The target was a DUF2492 family protein from Candidatus Schmidhempelia bombi.

Target sequence: MSHELCLFLIFKYLTKRYKMTSIHGHEVIAMIQENHYQNDKELLEHMNQKFGEHAKFHTCSQSNLSAYELICFLQRRGKVVTTENNVLAINPQRICSH

Starting antibody Fv, with the heavy and light chains each numbered sequentially: VH: QVQLKESGPGLVAPSQSLSITCTVSGFSLTDYSVNWVRQPPGKGLEWLGMINFFGNTGYNSALKSRLSISKDNSKSQVFLKMNSLHTDDTARYYCARLGRGGSFYWGQGTTLTVSS VL: DIQMTQSPASLSASVGETVTITCRASGNIDNVLAWYQQKQGKSPQLLVYYASYLLDGVPSRFSGSGSGTQYSLKINSLQPEDFGSYYCQHMYSTPLTFGGGTKLEIK

In silico complex, binder last:
């Protein structure tokens, strides 16, 4: 295998790994549907444990979001409802279709 | 595949304590909360409490003074303990996890009878 | 704590009829409510989440509705397999309380 082909494959592998670390917001919606979160801090800590503190997230309309920015986006769009006791729930009426 | 299985003593005398173990497979207890629900014979469902992925607990207010939920992540086990049993605590006890899309993964349940 | 008052406690109906089961919450639950069906001798099965959304595979004759403190499950064109017990549960705040249940008997 030539030196140039080897470097190209290494570059392609690294680029692929970076793209594969972006997590779709649907994964976080599933977490809220499958668990009870007392507040957004608890969700953020669980996202950090599950995906890593530096993970990036995307939605149908947004990319390169931090975990905190994704939570804020979902709340602003009404996809995540926060109760009077700060418990998180999902509003399925607001879920982006793929 | 996701599975939950309860095991417990079956029969216990009044005033004694209950210990039920939920053994899970197909998922990690660091990723999912586990809920406890009971159902007396011929009666409705009663939520008892939960333990979350960090080990934090929440309890039914009426039973809180008698309940304790704990877990061992490495053994994939969740424990329900209840003190000062009454005959009214006779029920089928379930552990359960919510699935994606809101489907339940229930255990089969284990029956506890509290009788002299 | 939020309590769920479910009615009726029991209900008899014929195949083909339409029935409605209701749940009232003692405080606002913002549509964070599920409906379950339980066949005798089996674990409960989720039908509806977030008050009105059917779980995939649930027949379209089931529908959930409501807001605030008042919620309903409607079964159109009742079938023999719909016999069993039905429960609502809010998931708004702990404790995640269930309604008292409705036993549906088909004549």
């Amino acid at each position: 295998m030539s030196h140039e082909l080897c470097l190209f494959l290494i570059f392609k592998y690294l680029t692929k790994r970076y793209k594969m670390t972006s997590i779709h917001g649907h994964e976080v919606i599933a977490m809220i549907q499958e668990n009870h979160y007392q507040n957004d801090k608890e969700l953020l800590e669980h996202m950090n444990q599950k995906f890593g503190e530096h993970a990036k997230f995307h939605t149908c309309s947004q990319s390169n979001l931090s975990a905190y920015e994704l939570i804020c986006f979902l709340q602003r769009r009404g996809k995540v409802v926060t109760t009077e006791n700060n418990v998180l729930a999902i509003n399925p009426q607001r879920i982006c279709s793929h | 595949q996701v599975q939950l299985k309860e095991s417990g003593p079956g029969l216990v005398a009044p005033s004694q304590s209950l210990s039920i173990t939920c053994t899970v497979s197909g998922f990690s207890l660091t990723d999912y909360s586990v809920n406890w629900v009971r159902q007396p014979p011929g009666k409705g469902l009663e939520w008892l409490g939960m333990i979350n992925f960090f080990g934090n607990t929440g309890y039914n207010s009426a039973l809180k003074s008698r309940l304790s939920i704990s877990k061992d992540n490495s053994k994939s086990q969740v424990f329900l303990k209840m003190n000062s049993l009454h005959t009214d605590d006779t029920a089928r006890y379930y552990c359960a996890r919510l699935g994606r899309g809101g489907s339940f993964y229930w255990g089969q349940g284990t029956t506890l009878t509290v009788s002299s | 704590d939020i309590q769920m008052t479910q009615s009726p406690a029991s209900l008899s109906a014929s195949v083909g009829e339409t029935v409605t089961i209701t749940c009232r919450a003692s405080g606002n639950i913002d549509n964070v409510l599920a409906w379950y069906q339980q066949k005798q001798g089996k674990s409960p099965q989720l039908l509806v989440y977030y008050a009105s959304y059917l779980l995939d595979g649930v027949p379209s004759r089931f529908s959930g509705s409501g807001s605030g403190t008042q919620y309903s499950l409607k079964i159109n064109s009742l079938q023999p397999e719909d016999f069993g017990s039905y429960y609502c549960q809010h998931m708004y705040s702990t404790p995640l309380t269930f309604g008292g249940g409705t036993k549906l008997e088909i004549k």

All structures and effects on binding were computed, and none has been tested experimentally.

The first mutant changed V to L at light position 32, in CDR-L1, where the valine rested against target A89. The mutation was predicted to help binding greatly, and the mutant became the working design. The leucine only grazed target T83 and A89, while light Y92 gained a backbone hydrogen bond to target N85. The longer side chain may have settled the neighbouring loop, since its own contacts hardly explained the gain.

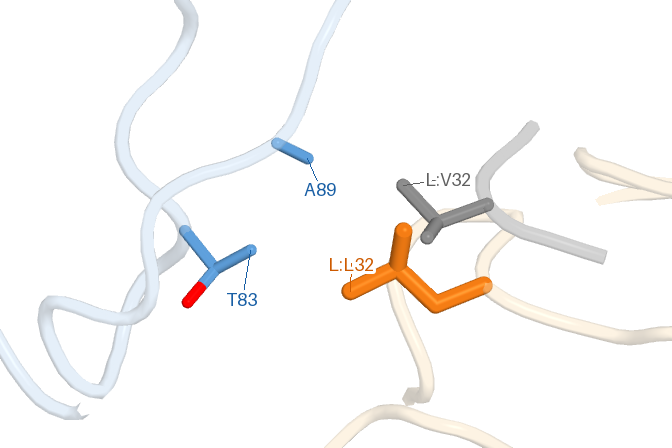
V to L at light position 32 beside target T83 and A89, with the old side chain in gray, the new one in orange and target residues in blue. These views use one predicted model apiece and draw its polar contacts as dashes; the text goes by what most predictions agree on, which may be fewer bonds.

The next mutant combined G to E at heavy position 101, N to E at light position 28 and Y to L at light position 53. The glycine and asparagine had brushed target Q33 and E84, respectively, while the tyrosine lay against target P92 and Q93 and hydrogen-bonded to the latter. This variant showed sharply reduced predicted binding. Heavy E101 still only brushed Q33, light E28 had no stable contact, and light L53 kept only P92. Added negative charge may have suited this partly acidic surface poorly, but no mutation could be singled out.

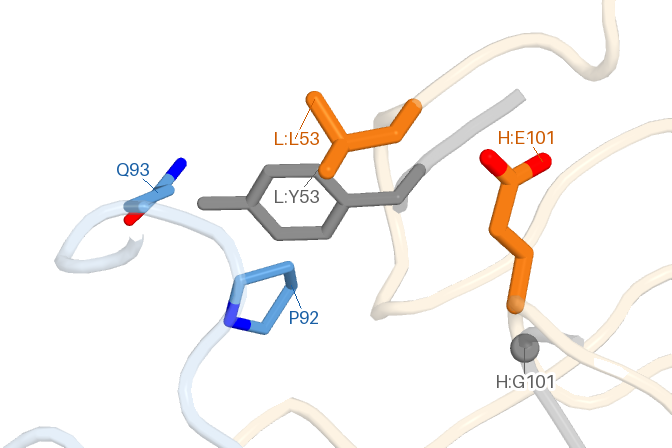
Y to L at light position 53 and G to E at heavy position 101, shown with target P92 and Q93.

Light position 32, where leucine grazed target T83 and A89, was then changed from L to M. The methionine form was predicted to grip the target less tightly. It fitted against target T83, V87 and A89, but light Y49 lost its contact with target P92. More contact at this position was thus no guarantee of improvement, perhaps because a flexible methionine braced the loop less well than leucine.

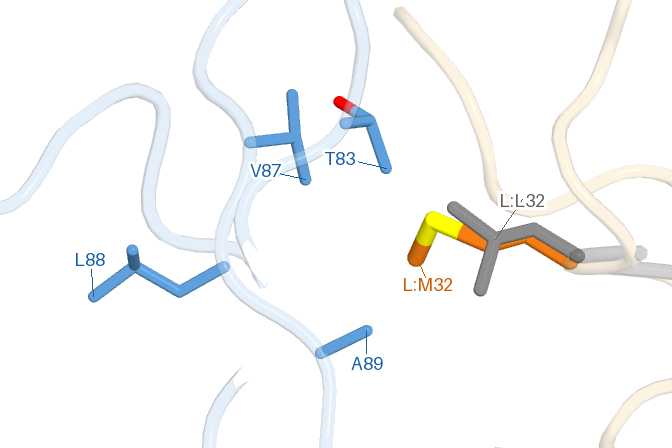
L to M at light position 32, shown with target T83, V87, L88 and A89.

L to T at heavy position 98 was paired with D to E at light position 30. The leucine, in CDR-H3, had lain against target E34 and N35. The aspartate had touched target T83 and hydrogen-bonded to the backbone of target E84, close to that residue's like charge. With both mutations, the modelled association improved, and both were carried forward. Heavy T98 hydrogen-bonded to N35 and the E34 backbone, and heavy R97 gained a salt bridge to E34. Light E30 kept the aspartate's contacts without the close approach of charges. A hydroxyl in a polar site and relief of repulsion could each have contributed.

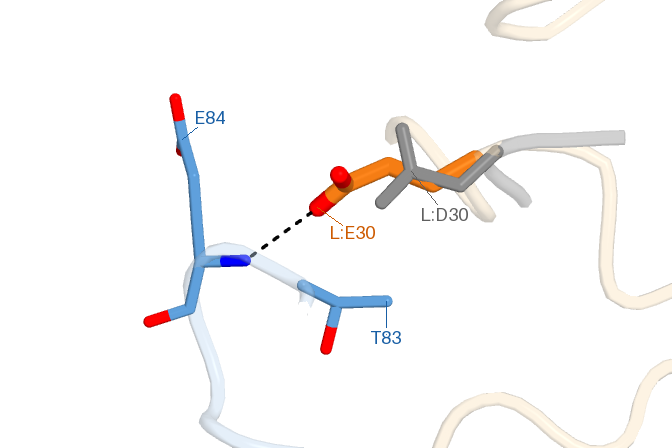
D to E at light position 30, shown with target T83 and E84.

At heavy position 101, where glycine now made a backbone-to-backbone hydrogen bond with target Q33, the next mutation was G to R. Under this change, predicted affinity went down. The arginine merely skimmed Q33, and the salt bridge from heavy R97 to target E34 disappeared. Since the earlier glutamate had also appeared in a poorer mutant, the loop probably needed glycine's small size or flexibility more than either charge.

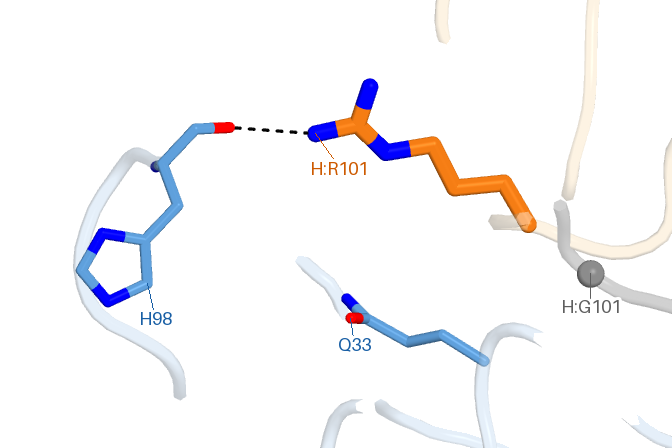
G to R at heavy position 101, shown with target Q33 and H98.

Three aromatic residues were then replaced together: F to L at heavy position 53, Y to E at light position 50 and Y to Q at light position 92. Heavy F53 had nestled among target N35, Y37, E42 and H46. Light Y50 had covered target P92, and light Y92 had met target T83 and N85. In terms of predicted binding, the variant was severely impaired. The antibody shifted on the target, heavy L53 retained only Y37 and H46, and light Q92 drifted toward target L88, A89 and I90. New hydrogen bonds from light E50 to target Q33 and Q93 did not compensate, suggesting that one or more rings had held the pose.

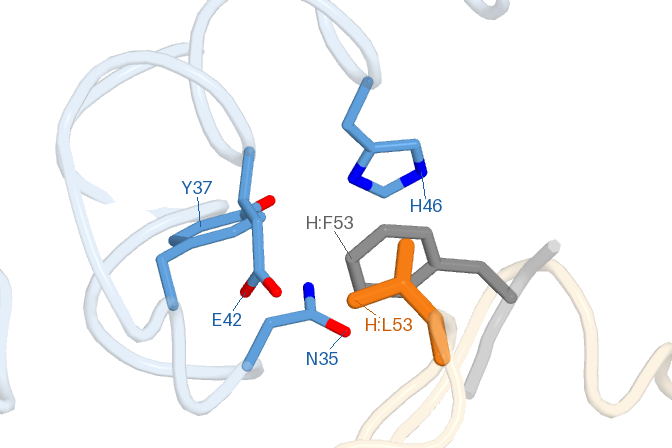
F to L at heavy position 53, shown with target N35, Y37, E42 and H46.

Another mutant carried D to E at heavy position 31 and Y to F at light position 92. Their backbones had hydrogen-bonded to target N35 and N85, respectively, and the tyrosine also leaned on N85 and target T83. These mutations were predicted to hurt binding badly. Both new residues preserved the old contacts, although heavy F53 lost touch with target N35. The contacts did little to explain so large a decline.

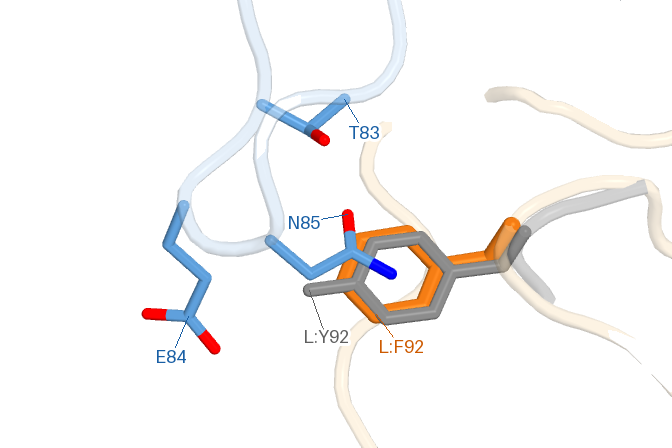
Y to F at light position 92, shown with target T83, E84 and N85.

In CDR-H2, F to L at heavy position 54 accompanied G to F at heavy position 58. The original phenylalanine had lain along target E45, H46 and Q49, whereas the glycine had no lasting contact. The variant showed improved predicted binding and became the working design. Heavy L54 kept E45 and Q49, heavy F58 reached target Q38, and heavy D31 gained a salt bridge to target K50. The new ring plausibly extended the interface while leucine sufficed against the helix, although their effects were not separated.

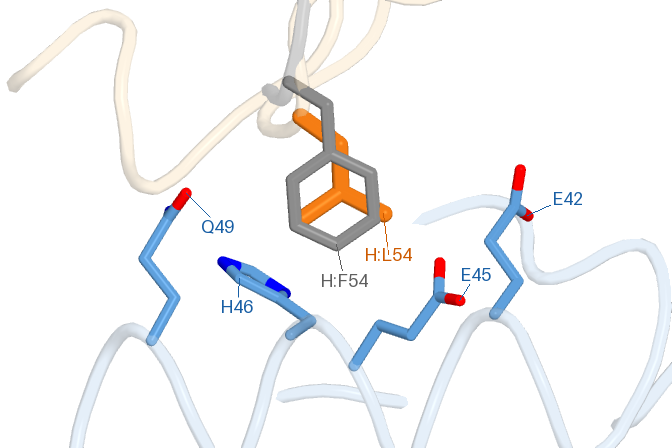
F to L at heavy position 54, shown with target E42, E45, H46 and Q49.

S to I at heavy position 33 was next combined with M to S at light position 91. The serine had lightly touched target N35, and the methionine's backbone had hydrogen-bonded to target H36. In the model, this form gripped the target far less tightly. Heavy I33 settled against H36 and light S91 kept the backbone bond, but heavy R100 lost its backbone hydrogen bond to target E34. Removing the methionine's bulk may have left CDR-H3 less supported, though this pair alone could not assign the cause.

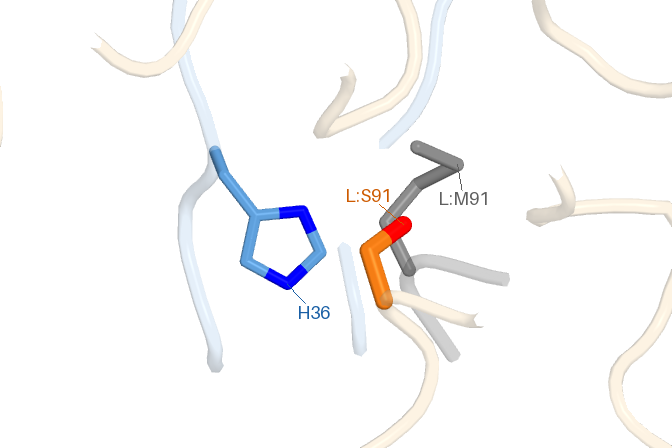
M to S at light position 91, shown with target H36.

The following mutation was Y to R at light position 49, a framework site in faint contact with target P92. With arginine there, the computed association deteriorated markedly. The new residue found no stable target contact, and heavy R100 again lost its backbone bond to target E34. The tyrosine may have mattered mainly as a support for CDR-H3.

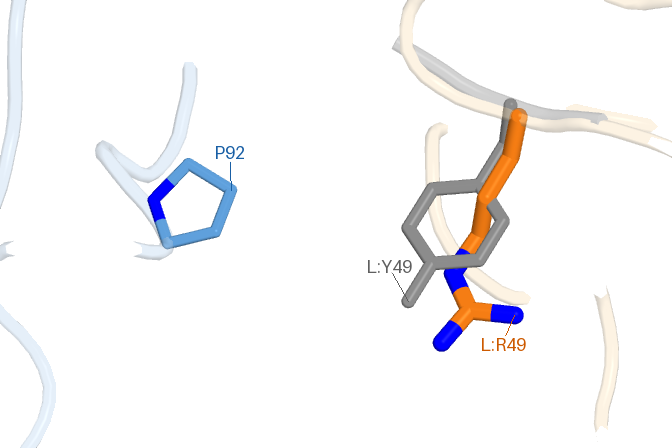
Y to R at light position 49, shown with target P92.

S to I at heavy position 33 then returned, alongside T to S at heavy position 98 and N to S at light position 31. Heavy S33 had grazed target N35, heavy T98 had hydrogen-bonded to it, and light N31 had made no consistent contact. Under these mutations, predicted affinity went up, and all three were retained. Heavy I33 pressed against target N35 and H36 and made a backbone hydrogen bond to N35. Heavy S98 bonded to N35 and the target E34 backbone, while light S31 stayed clear of the target. Heavy G99 and R100 gained backbone-to-backbone bonds with target E34 and Q33, respectively, suggesting a closer fit of CDR-H3. Isoleucine was evidently acceptable here, which cast suspicion on light S91 in the earlier pair.

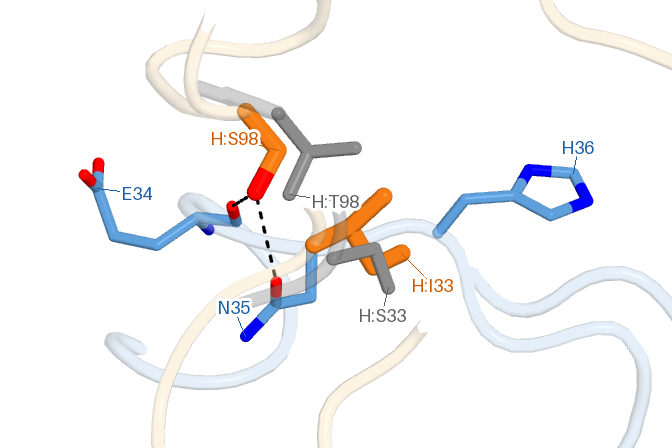
T to S at heavy position 98 and S to I at heavy position 33, shown with target E34, N35 and H36.

Heavy position 30, whose backbone hydrogen-bonded to target H46 and Q49, was changed from T to S. As for predicted binding, the variant was essentially unchanged, and threonine was kept. Serine made the same bonds, as expected for contacts that did not involve the side chain.

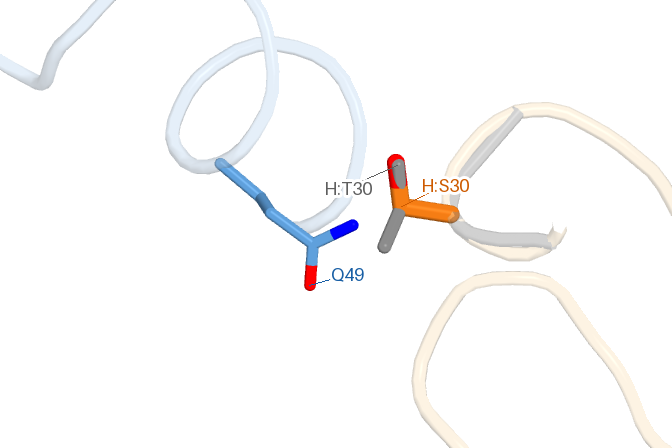
T to S at heavy position 30, shown with target Q49.

I to G at heavy position 33 removed the side chain that lay against target N35 and H36. This mutation was predicted to weaken binding greatly. Glycine scarcely reached N35, the pose moved, and the salt bridge between heavy D31 and target K50 was lost. The isoleucine's bulk, or the stiffness it lent the backbone, probably helped to seat the antibody.

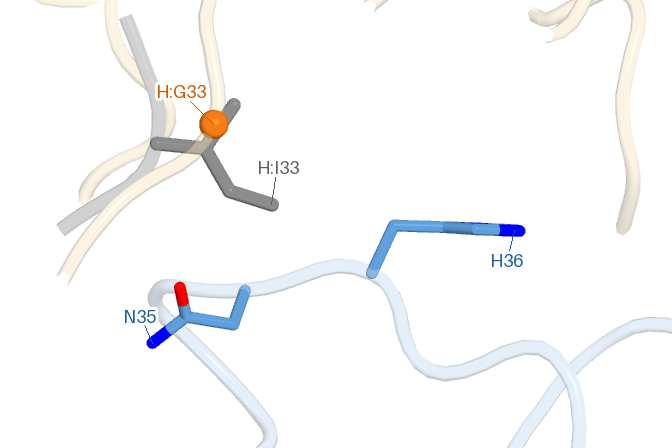
I to G at heavy position 33, shown with target N35 and H36.

At light position 53, where tyrosine rested on target P92, a further mutant changed Y to F. It showed about the same predicted binding and was not adopted. Phenylalanine contacted both P92 and target Q93, suggesting that the hydroxyl was dispensable in this design.

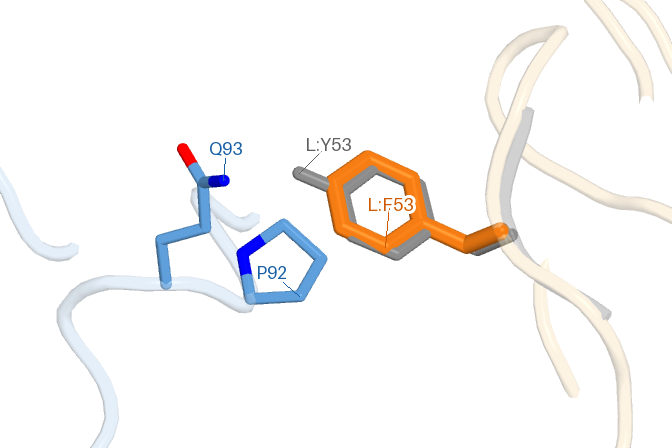
Y to F at light position 53, shown with target P92 and Q93.

F to Y at heavy position 58 was tested with Y to R at light position 53, where the existing rings met target Q38 and P92, respectively. This form was expected to hold the target less tightly. Heavy Y58 stayed against Q38 and added hydrogen bonds to it and to target E42, while light R53 still touched P92. The contacts did not explain the decline, although desolvating the new polar groups or losing a ring against proline may have been costly.

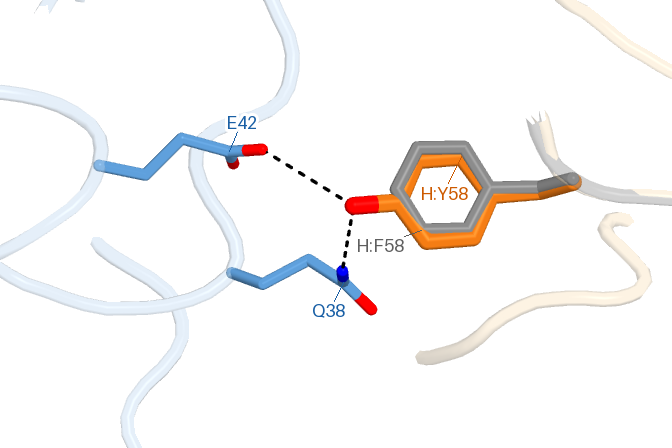
F to Y at heavy position 58 and Y to R at light position 53, shown with target Q38 and E42.

The best design overall therefore carried heavy I33, L54, F58 and S98 with light E30, S31 and L32. It had a confidently modelled interface and was predicted to bind far better than the starting antibody.

Final sequence: VH: QVQLKESGPGLVAPSQSLSITCTVSGFSLTDYIVNWVRQPPGKGLEWLGMINFLGNTFYNSALKSRLSISKDNSKSQVFLKMNSLHTDDTARYYCARSGRGGSFYWGQGTTLTVSS VL: DIQMTQSPASLSASVGETVTITCRASGNIESLLAWYQQKQGKSPQLLVYYASYLLDGVPSRFSGSGSGTQYSLKINSLQPEDFGSYYCQHMYSTPLTFGGGTKLEIK

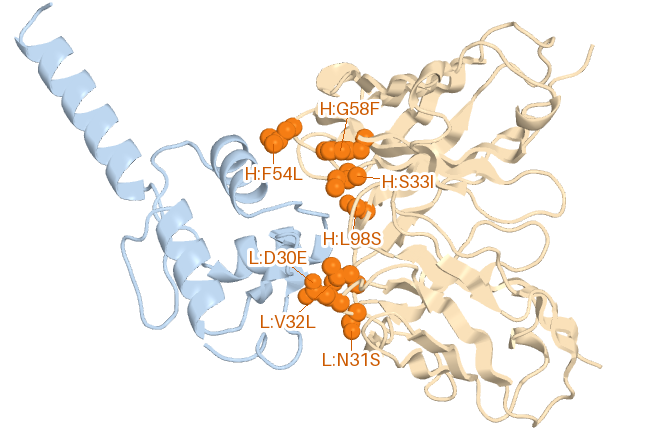
The final complex, with the target in pale blue, the antibody in pale orange and side chains that differ from the start as orange spheres.

The predictions favored an interface centred on target Q33 to H36. That stretch was best met by isoleucine at heavy 33, a small hydroxyl residue at heavy 98, glycine at heavy 101, and heavy R97 and R100 pairing with target E34. Beside it, they favored phenylalanine at heavy 53 against target Y37 and H46, leucine at heavy 54 along the helix, phenylalanine at heavy 58 on target Q38, and heavy D31 opposite target K50. On the light chain, E30, L32 and Y92 suited target T83 to V87, and aromatic rings at positions 50 and 53 suited target P92, although several of these preferences rested on combined mutations.

The predictions argued against long charged residues at heavy 101, glycine at heavy 33, methionine at light 32 and stripping several interface rings at once. They also favored keeping light Y49 and, less certainly, light M91, whose side chains seemed to support the interface while making little contact with the target.